# Fitting a nanobody to the strands of an Mrr domain

This site asks a binder to handle nonpolar side chains, exposed backbone and charges of both signs within a small area. Covering the nonpolar surface displaces water, but any polar group buried along with it needs a new partner.

The target is a type IV restriction endonuclease Mrr domain-containing protein from Thermofilum sp. (possibly just one domain of it). The structures and binding effects here are model predictions, and experiments might show something different.

Target sequence: MVADLSPLYAVKATLEKSGFKVLENPTIRGLSGFEHGFDFVAIKEGRRIAISIKRAEPLPIALELAKALDVEDEVIIAVYGTLPFGLQAPGNKGRVKLVEFLEASELEEKLLDALA

Starting nanobody: QVQLVESGGGSVQAGGSLRLSCAASGNTSSLKTMGWFRQAPGKEREGVAALYGGDEVTYYADSVKGRFTVSLDNAKNTVYLQMNSLKPEDTALYYCAARGKVSLDFLDYADPVDYWGQGTQVTVSA

Folding the sequences together gives this model.
């Protein structure tokens, strides 16, 4: 197997290794009636988690958090870089999580912690 | 452009089984979500079963869980609905449905469906 260093591959591989079935580029209709796209959805025994990977830029993160508020699913936002001081998960703590990483090699441990 | 053709409907007594088939033709590689809806007389069309990412992920309406199984034969581009332990309330016109996106709300909303079959009747007598 040729090694893939991309964050997308690392996230998918970790989720599959943890026993989740992973669907790519899913849409989920929000409470607003709008359809939102995510990078993955991970499914295991009735648990459904939407996952997006974003650079640590304020506007993309703020927009992704707004999507997370509009769906009822668990959401993990994997953020490449360090978040600016003051950006926070929405008031439904535990359902929506931000996971910071600087290299794809960090994702396995950090994602496993977020999945617990 | 995709065409969906259902078959396998019929009449059966309660407790019996039927297997519906939905043959897909045309640009079938564009399909990401496939499944079945049904409509009983005087009722709204409701989602029955969905299949995503091939047959790796399946979802079912609560009313059919444990009794119905959706599956895919990739070689024939055919989706099946195995219906066991049939009840009179399963009587309906069954439609094959498909969408070009992975739609996790496929069973909840009919409006995003891109392609519909013509329907096949299932009648379950007491």
């Amino acid at each position: 197997m040729v090694a893939d260093l991309s964050p997308l591959y690392a996230v998918k591989a970790t989720l599959e290794k943890s026993g989740f079935k992973v669907l790519e580029n899913p849409t989920i209709r929000g409470l607003s009636g709008f359809e939102h796209g995510f990078d993955f959805v991970a499914i295991k025994e009735g648990r459904r988690i939407a996952i997006s990977i974003k650079r640590a830029e304020p506007l993309p993160i703020a927009l992704e958090l707004a999507k997370a508020l509009d769906v009822e699913d668990e959401v993990i936002i994997a953020v490449y870089g360090t978040l600016p001081f003051g950006l926070q998960a929405p008031g439904n703590k535990g359902r929506v999580k931000l996971v910071e990483f600087l290299e794809a090699s960090e994702l396995e441990e950090k994602l496993l912690d977020a999945l617990a | 452009q995709v065409q969906l053709v259902e078959s396998g409907g019929g009449s059966v007594q309660a407790g019996g089984s039927l297997r519906l088939s939905c043959a897909a033709s045309g640009n079938t590689s564009s399909l990401k979500t496939m499944g079945w809806f049904r409509q009983a007389p005087g009722k709204e069309r409701e989602g029955v079963a969905a299949l995503y990412g091939g047959d790796e992920v399946t979802y079912y309406a609560d009313s059919v869980k444990g009794r119905f199984t959706v599956s895919l034969d990739n070689a024939k581009n055919t989706v099946y609905l195995q219906m066991n332990s049939l009840k009179p309330e399963d009587t309906a016109l069954y439609y094959c449905a498909a969408r070009g996106k992975v739609s996790l709300d496929f069973l909840d909303y009919a409006d995003p469906v891109d392609y519909w079959g013509q329907g096949t009747q299932v009648t379950v007598s007491a």

Numbering is sequential along each chain, with no antibody scheme applied. In the starting design, CDR3 pairs its backbone with target Thr27 through Val102 and Leu104, and the latter reaches into a patch formed by target Pro26, Ile28, Val41 and Arg48. Binder Asp105, Tyr109 and Asp111 surround target Arg29, while binder Arg99 forms a salt bridge with target Glu35. CDR2 covers target Lys21, Leu23 and Ile43.

Each variant is built on the current lead, initially the starting design, and compared with it.

## The CDR3 segment along the target strand

Changing serine 103 to glutamate is predicted to weaken binding greatly, so the starting design remains the lead. The serine only grazes target Thr27 and Glu35, and the variant has no reliable modelled pose from which to read new contacts. Repulsion from Glu35 is plausible in this already acidic loop, though that is a guess.

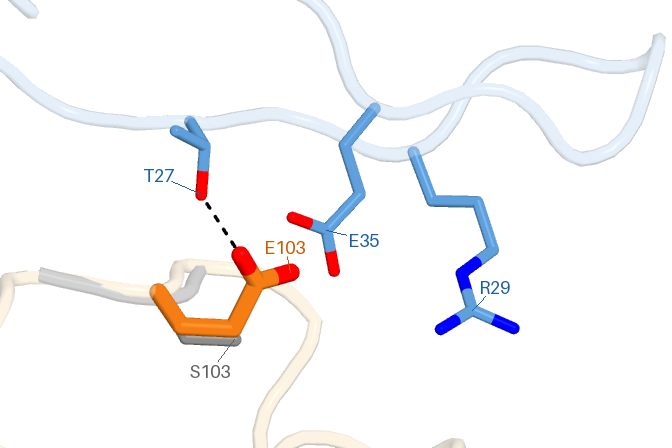
Serine 103 to glutamate near target Thr27, Arg29 and Glu35, with the old side chain gray, the new one orange and target residues blue. Throughout, dashed lines are the polar contacts of just the one model drawn; only those that persist from model to model count as bonds in the text.

With valine 102 to isoleucine and leucine 104 to methionine, computed binding goes up. Ile102 keeps the valine's contacts with target Leu23 and Pro26, and both positions still hydrogen bond to the Thr27 backbone. Met104 covers the same patch as the leucine but also reaches target Leu23. Its longer, flexible chain may fill the space better, although either mutation could be responsible. Both are carried forward.

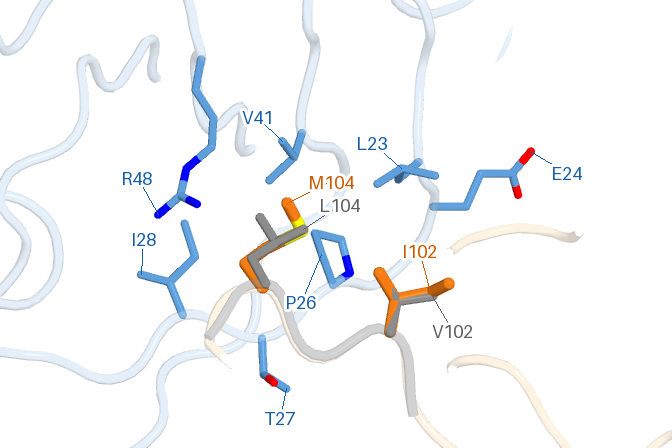
Valine 102 to isoleucine and leucine 104 to methionine, with target Leu23, Pro26, Ile28 and Val41.

## The charged rim of CDR3

Aspartate 108 to arginine leaves computed binding about the same. Neither side chain makes a lasting contact with the target here, so the reversed charge apparently has nothing to work with. The current lead keeps its aspartate.

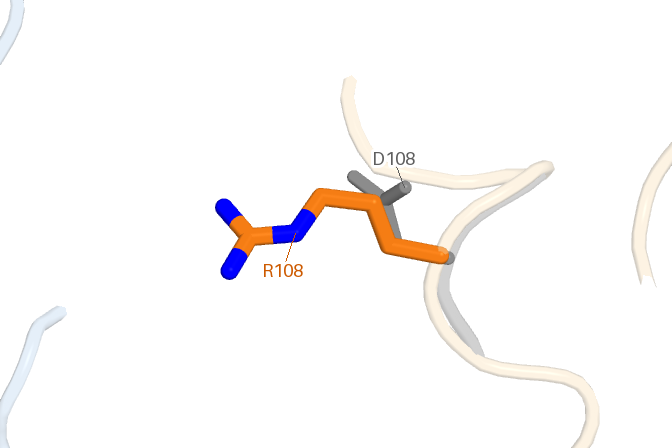
Aspartate 108 to arginine, with no target residue close enough to be drawn.

The combination of serine 103 to glutamate, aspartate 105 to asparagine and proline 112 to serine is predicted to strengthen binding, and becomes the current lead. Glu103 now lies against target Thr27, Ile28 and Glu35 and hydrogen bonds to the Arg29 backbone, despite the like charge on Glu35. Asn105 preserves the aspartate's contacts with Arg29, and Ser112 stays as peripheral as the proline. Binder Ile102 loses a hydrogen bond to Thr27 but keeps its backbone pairing.

The same glutamate fared badly alone in the starting design. Removing the negative charge at 105 may help the loop accommodate it, but positions 102, 104 and 112 also differ, so the cause is unresolved.

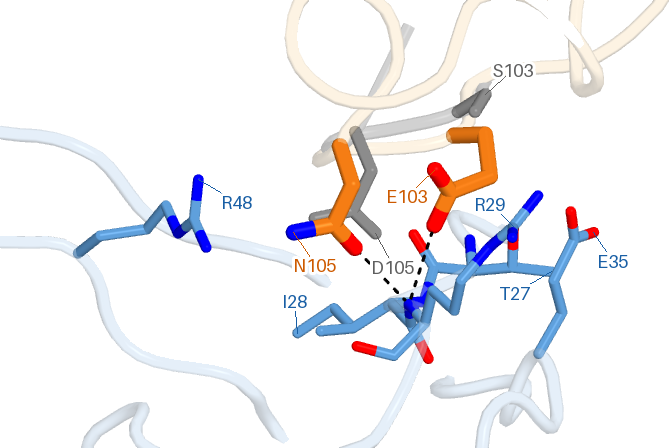
Serine 103 to glutamate and aspartate 105 to asparagine, with target Thr27, Ile28, Arg29 and Glu35.

Computed binding goes down with glutamate 103 to isoleucine plus tyrosine 109 to isoleucine, and the pair is dropped. Ile103 touches only target Glu35, and its hydrocarbon side chain cannot replace the hydrogen bond to the Arg29 backbone. Ile109 still contacts Arg29, but without a flat ring. Either change could outweigh the hydrogen bond that binder Ile102 regains with Thr27.

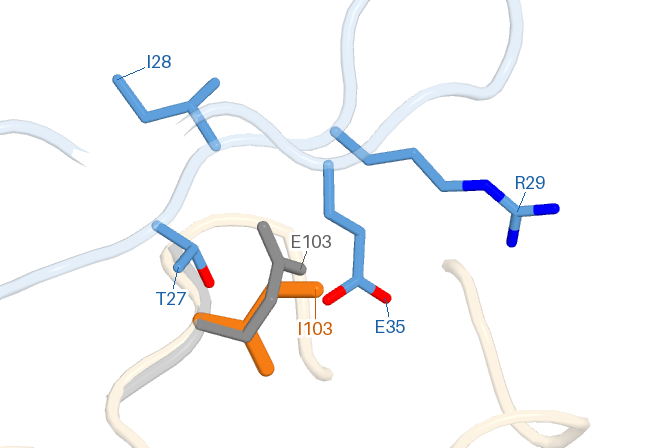
Glutamate 103 to isoleucine, with target Thr27, Ile28, Arg29 and Glu35.

Tyrosine 109 to glutamate, on its own, is predicted to weaken binding. That is despite continued contact with target Arg29, a new salt bridge to it, and the same regained bond at binder Ile102. Arg29 already pairs with binder Asp111, so another carboxylate may offer less than an aromatic ring lying against the arginine. The tyrosine stays.

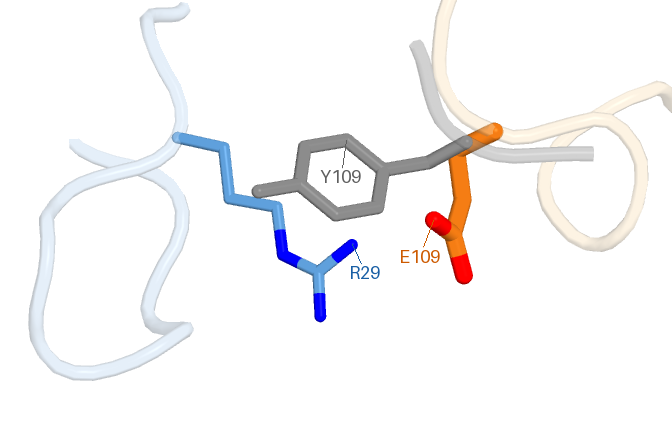
Tyrosine 109 to glutamate beside target Arg29.

## The CDR2 edge

Tyrosine 59 to lysine makes little difference to computed binding and is not adopted. The tyrosine's contact with target Ile43 disappears, and the lysine sits near the positive Arg48. Both look unfavorable, so either this edge is tolerant or binder Ile102 compensates by again recovering its bond to Thr27.

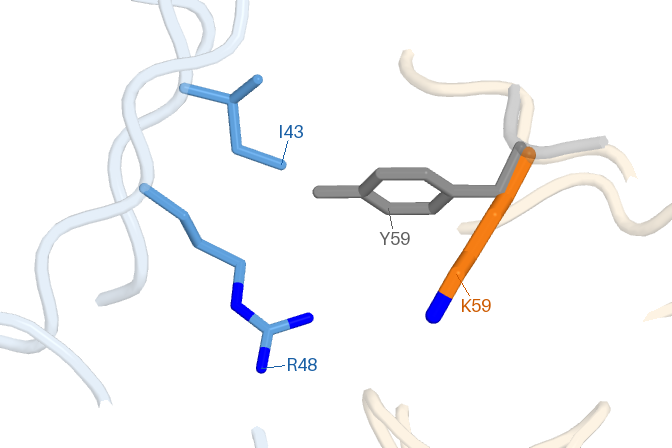
Tyrosine 59 to lysine, with target Ile43 and Arg48.

## Around target Arg29 and Glu35

A variant carrying glutamate 103 to asparagine, asparagine 105 to threonine and aspartate 111 to serine is predicted to weaken binding, and is set aside. Asn103 hydrogen bonds to target Thr27 and Glu35 but gives up the glutamate's close fit and its bond to the Arg29 backbone. Thr105 keeps the asparagine's contacts, while Ser111 reduces a salt bridge with Arg29 to a hydrogen bond. Positions 103 and 111 are the likelier culprits, though their effects cannot be separated.

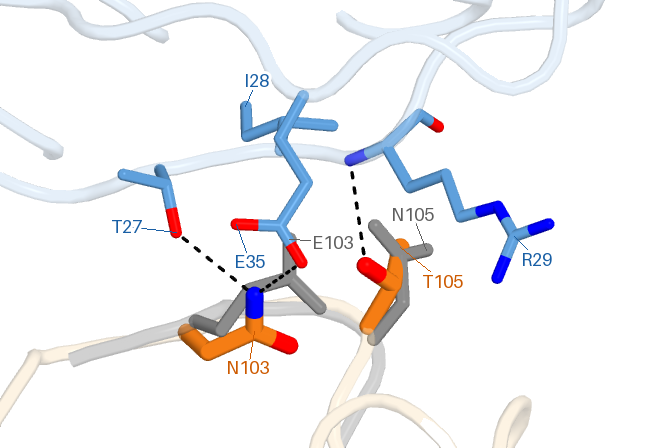
Glutamate 103 to asparagine and asparagine 105 to threonine, with target Thr27, Ile28, Arg29 and Glu35.

For glutamate 103 to glycine, computed binding goes down, so the glutamate is retained. Glycine merely brushes target Thr27, and binder Asn105 leaves Arg29 to hydrogen bond with target Arg48. Since this mutation stands alone, it suggests that the glutamate's contacts, and perhaps its steadying of the loop, are worth the nearby like charge in this background.

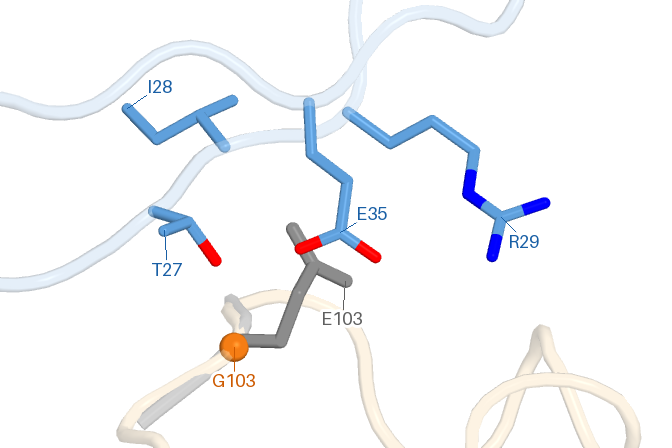
Glutamate 103 to glycine, with target Thr27, Ile28, Arg29 and Glu35.

Arginine 99 to tryptophan is predicted to weaken binding sharply and is rejected. The salt bridge to target Glu35 vanishes, and the tryptophan finds no replacement contact. Binder Glu103 also loses its fit against Glu35, while Asn105 shifts toward target Arg48. The arginine may therefore both anchor the loop and offset the charge where the two glutamates meet.

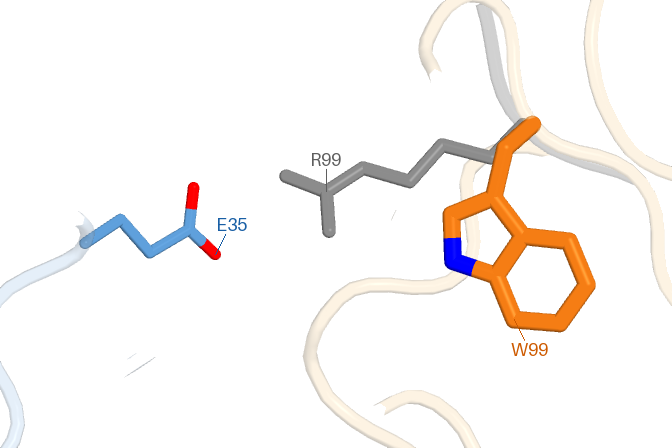
Arginine 99 to tryptophan near target Glu35.

## The nonpolar surface around target Leu23

Computed binding goes down steeply when tyrosine 59 to glycine, isoleucine 102 to proline and asparagine 105 to serine are combined. Gly59 loses target Ile43. Pro102 keeps Pro26 and the backbone pairing with Thr27 but loses Leu23, as does binder Tyr52. Ser105 preserves the contacts with Arg29, while binder Glu103 slips off Glu35. Uncovering nonpolar surface is a reasonable explanation, without singling out one mutation. None is kept.

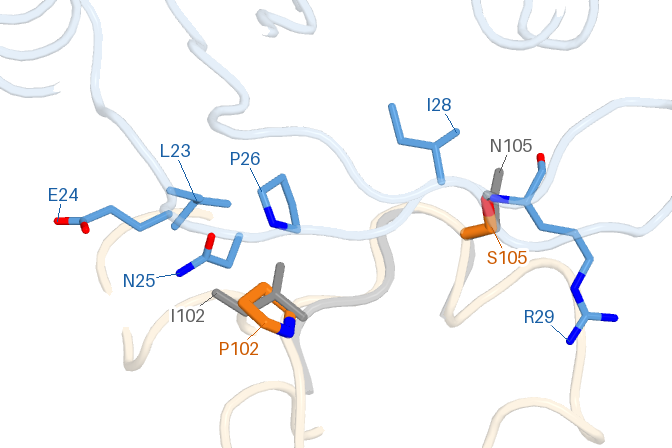
Isoleucine 102 to proline and asparagine 105 to serine, with target Leu23, Pro26, Ile28 and Arg29.

## Position 108 and the neighboring CDR3 contacts

Aspartate 108 to arginine, now made in a lead containing Glu103, Asn105 and Ser112, is predicted to strengthen binding and is carried forward. Where the aspartate had no partner, the arginine forms a salt bridge with target Glu72. Binder Met104 (through its backbone) and Asn105 gain hydrogen bonds to target Arg48, and Glu103 settles against Arg29 as Asn105 loosens its side-chain contact there.

This mutation was neutral earlier. The intervening changes may position the loop so that the arginine can reach Glu72, which makes a neutral mutation worth retesting once its surroundings change.

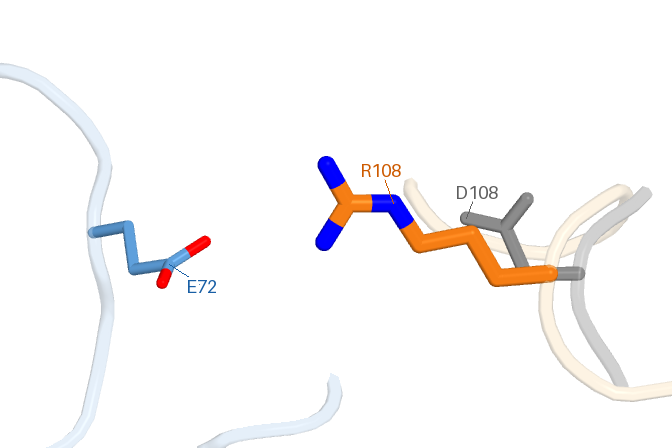
Aspartate 108 to arginine, with target Glu72.

Methionine 104 to leucine together with arginine 108 to glutamate is predicted to weaken binding substantially, and neither is kept. Leu104 loses target Leu23 and the backbone hydrogen bond to Arg48. Glu108 has the wrong charge for target Glu72 and makes no lasting contact. Binder Lys101 and Glu103 also come away from Thr27, suggesting a wider disturbance that either mutation could cause.

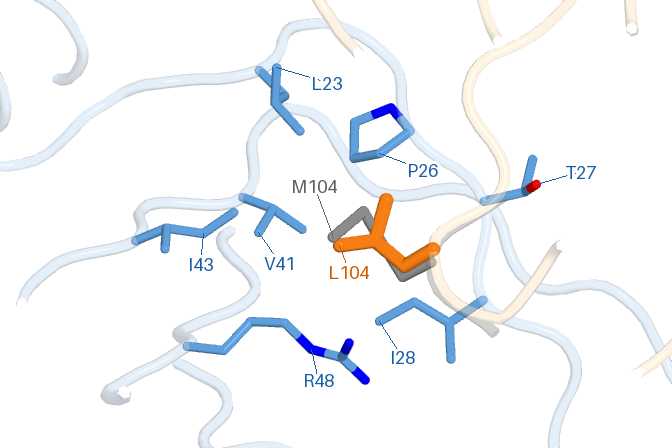
Methionine 104 to leucine, with target Leu23, Pro26, Ile28, Val41 and Arg48.

With arginine 108 to proline alone, computed binding goes down a long way, so the arginine stays. The bridge to target Glu72 is gone, binder Tyr59 loses contact with target Arg48, and Glu103 loses a hydrogen bond to the Ile28 backbone. This supports the value of the salt bridge, although proline's rigid ring may also distort the loop.

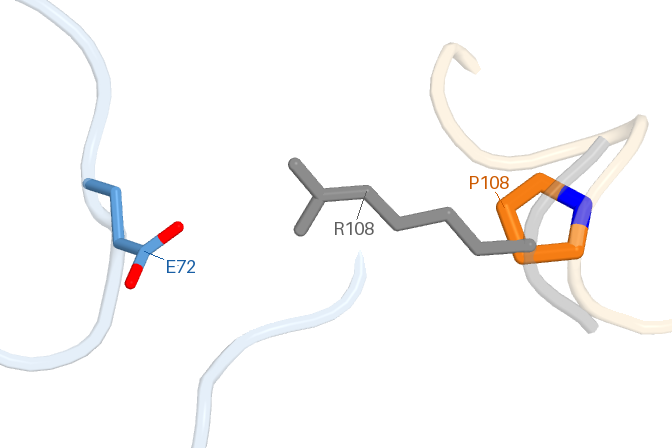
Arginine 108 to proline, with target Glu72.

Pairing asparagine 105 to aspartate with tyrosine 109 to arginine is predicted to weaken binding severely, leaving the current lead unchanged. Asp105 still bonds to the target's Arg29 backbone but loses Arg48. Arg109 remains against Arg29, now placing positive charge beside positive charge, and binder Tyr59, Lys101 and Glu103 lose contacts too. Repulsion at 109 and renewed acidity near Glu103 are both plausible causes.

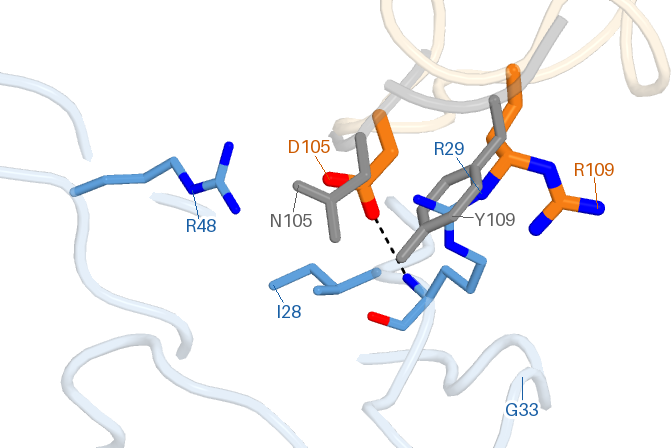
Asparagine 105 to aspartate and tyrosine 109 to arginine, with target Ile28, Arg29 and Arg48.

Computed binding goes down heavily for arginine 99 to leucine plus glutamate 103 to aspartate, and both are discarded. Leu99 cannot pair with target Glu35. The shorter Asp103 remains near that negative charge while losing the glutamate's contacts from Thr27 to Arg29, apparently keeping the cost without the benefit. Even the bridge from binder Arg108 to target Glu72 breaks.

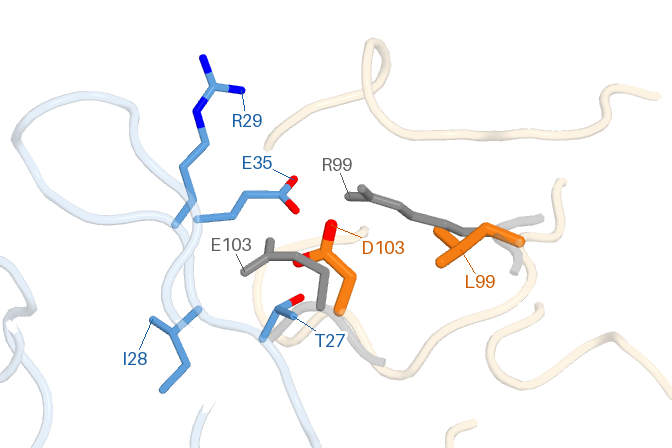
Arginine 99 to leucine and glutamate 103 to aspartate, with target Thr27, Ile28, Arg29 and Glu35.

## What this target wants from a binder

The best design overall carries Ile102, Glu103, Met104, Asn105, Arg108 and Ser112. Its computed binding is far stronger than that of the starting nanobody, and its interface is modelled with confidence.

Final sequence: QVQLVESGGGSVQAGGSLRLSCAASGNTSSLKTMGWFRQAPGKEREGVAALYGGDEVTYYADSVKGRFTVSLDNAKNTVYLQMNSLKPEDTALYYCAARGKIEMNFLRYADSVDYWGQGTQVTVSA

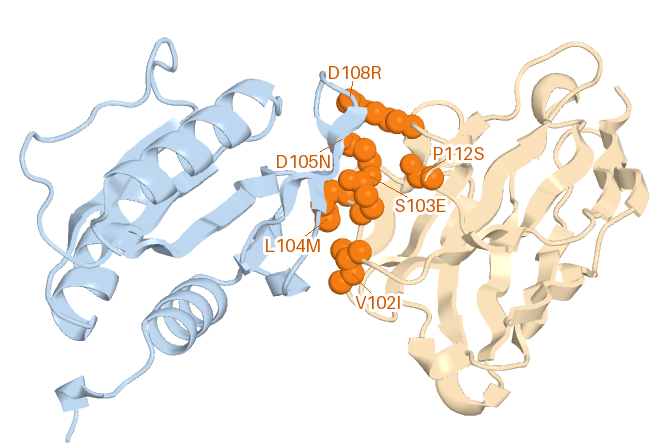
The final complex, with the target pale blue, the binder pale orange and side chains that differ from the start as orange spheres.

The predictions favor a CDR3 that pairs its backbone with target Thr27 and places nonpolar side chains at 102 and 104, here isoleucine and methionine, over target Leu23, Pro26, Ile28 and Val41. Binder Tyr52 and Val57 extend that cover, while Tyr59 appears more replaceable.

Around this core, they favor arginine at 99 for target Glu35 and at 108 for target Glu72. Target Arg29 is best served by an aromatic ring at 109 and, less certainly, an acid at 111. Glutamate at 103 reaches the target backbone, but is favored only in the remodelled loop, which includes a neutral Asn105. In the final model, binder Lys101 joins Arg99 in pairing with Glu35, probably easing the repulsion there.

The predictions argue against removing either arginine, shortening Glu103, putting a charge in place of Tyr109 or uncovering target Leu23. A new salt bridge is no guarantee of better computed binding, so weigh each against the contact it replaces and the loop that has to present it.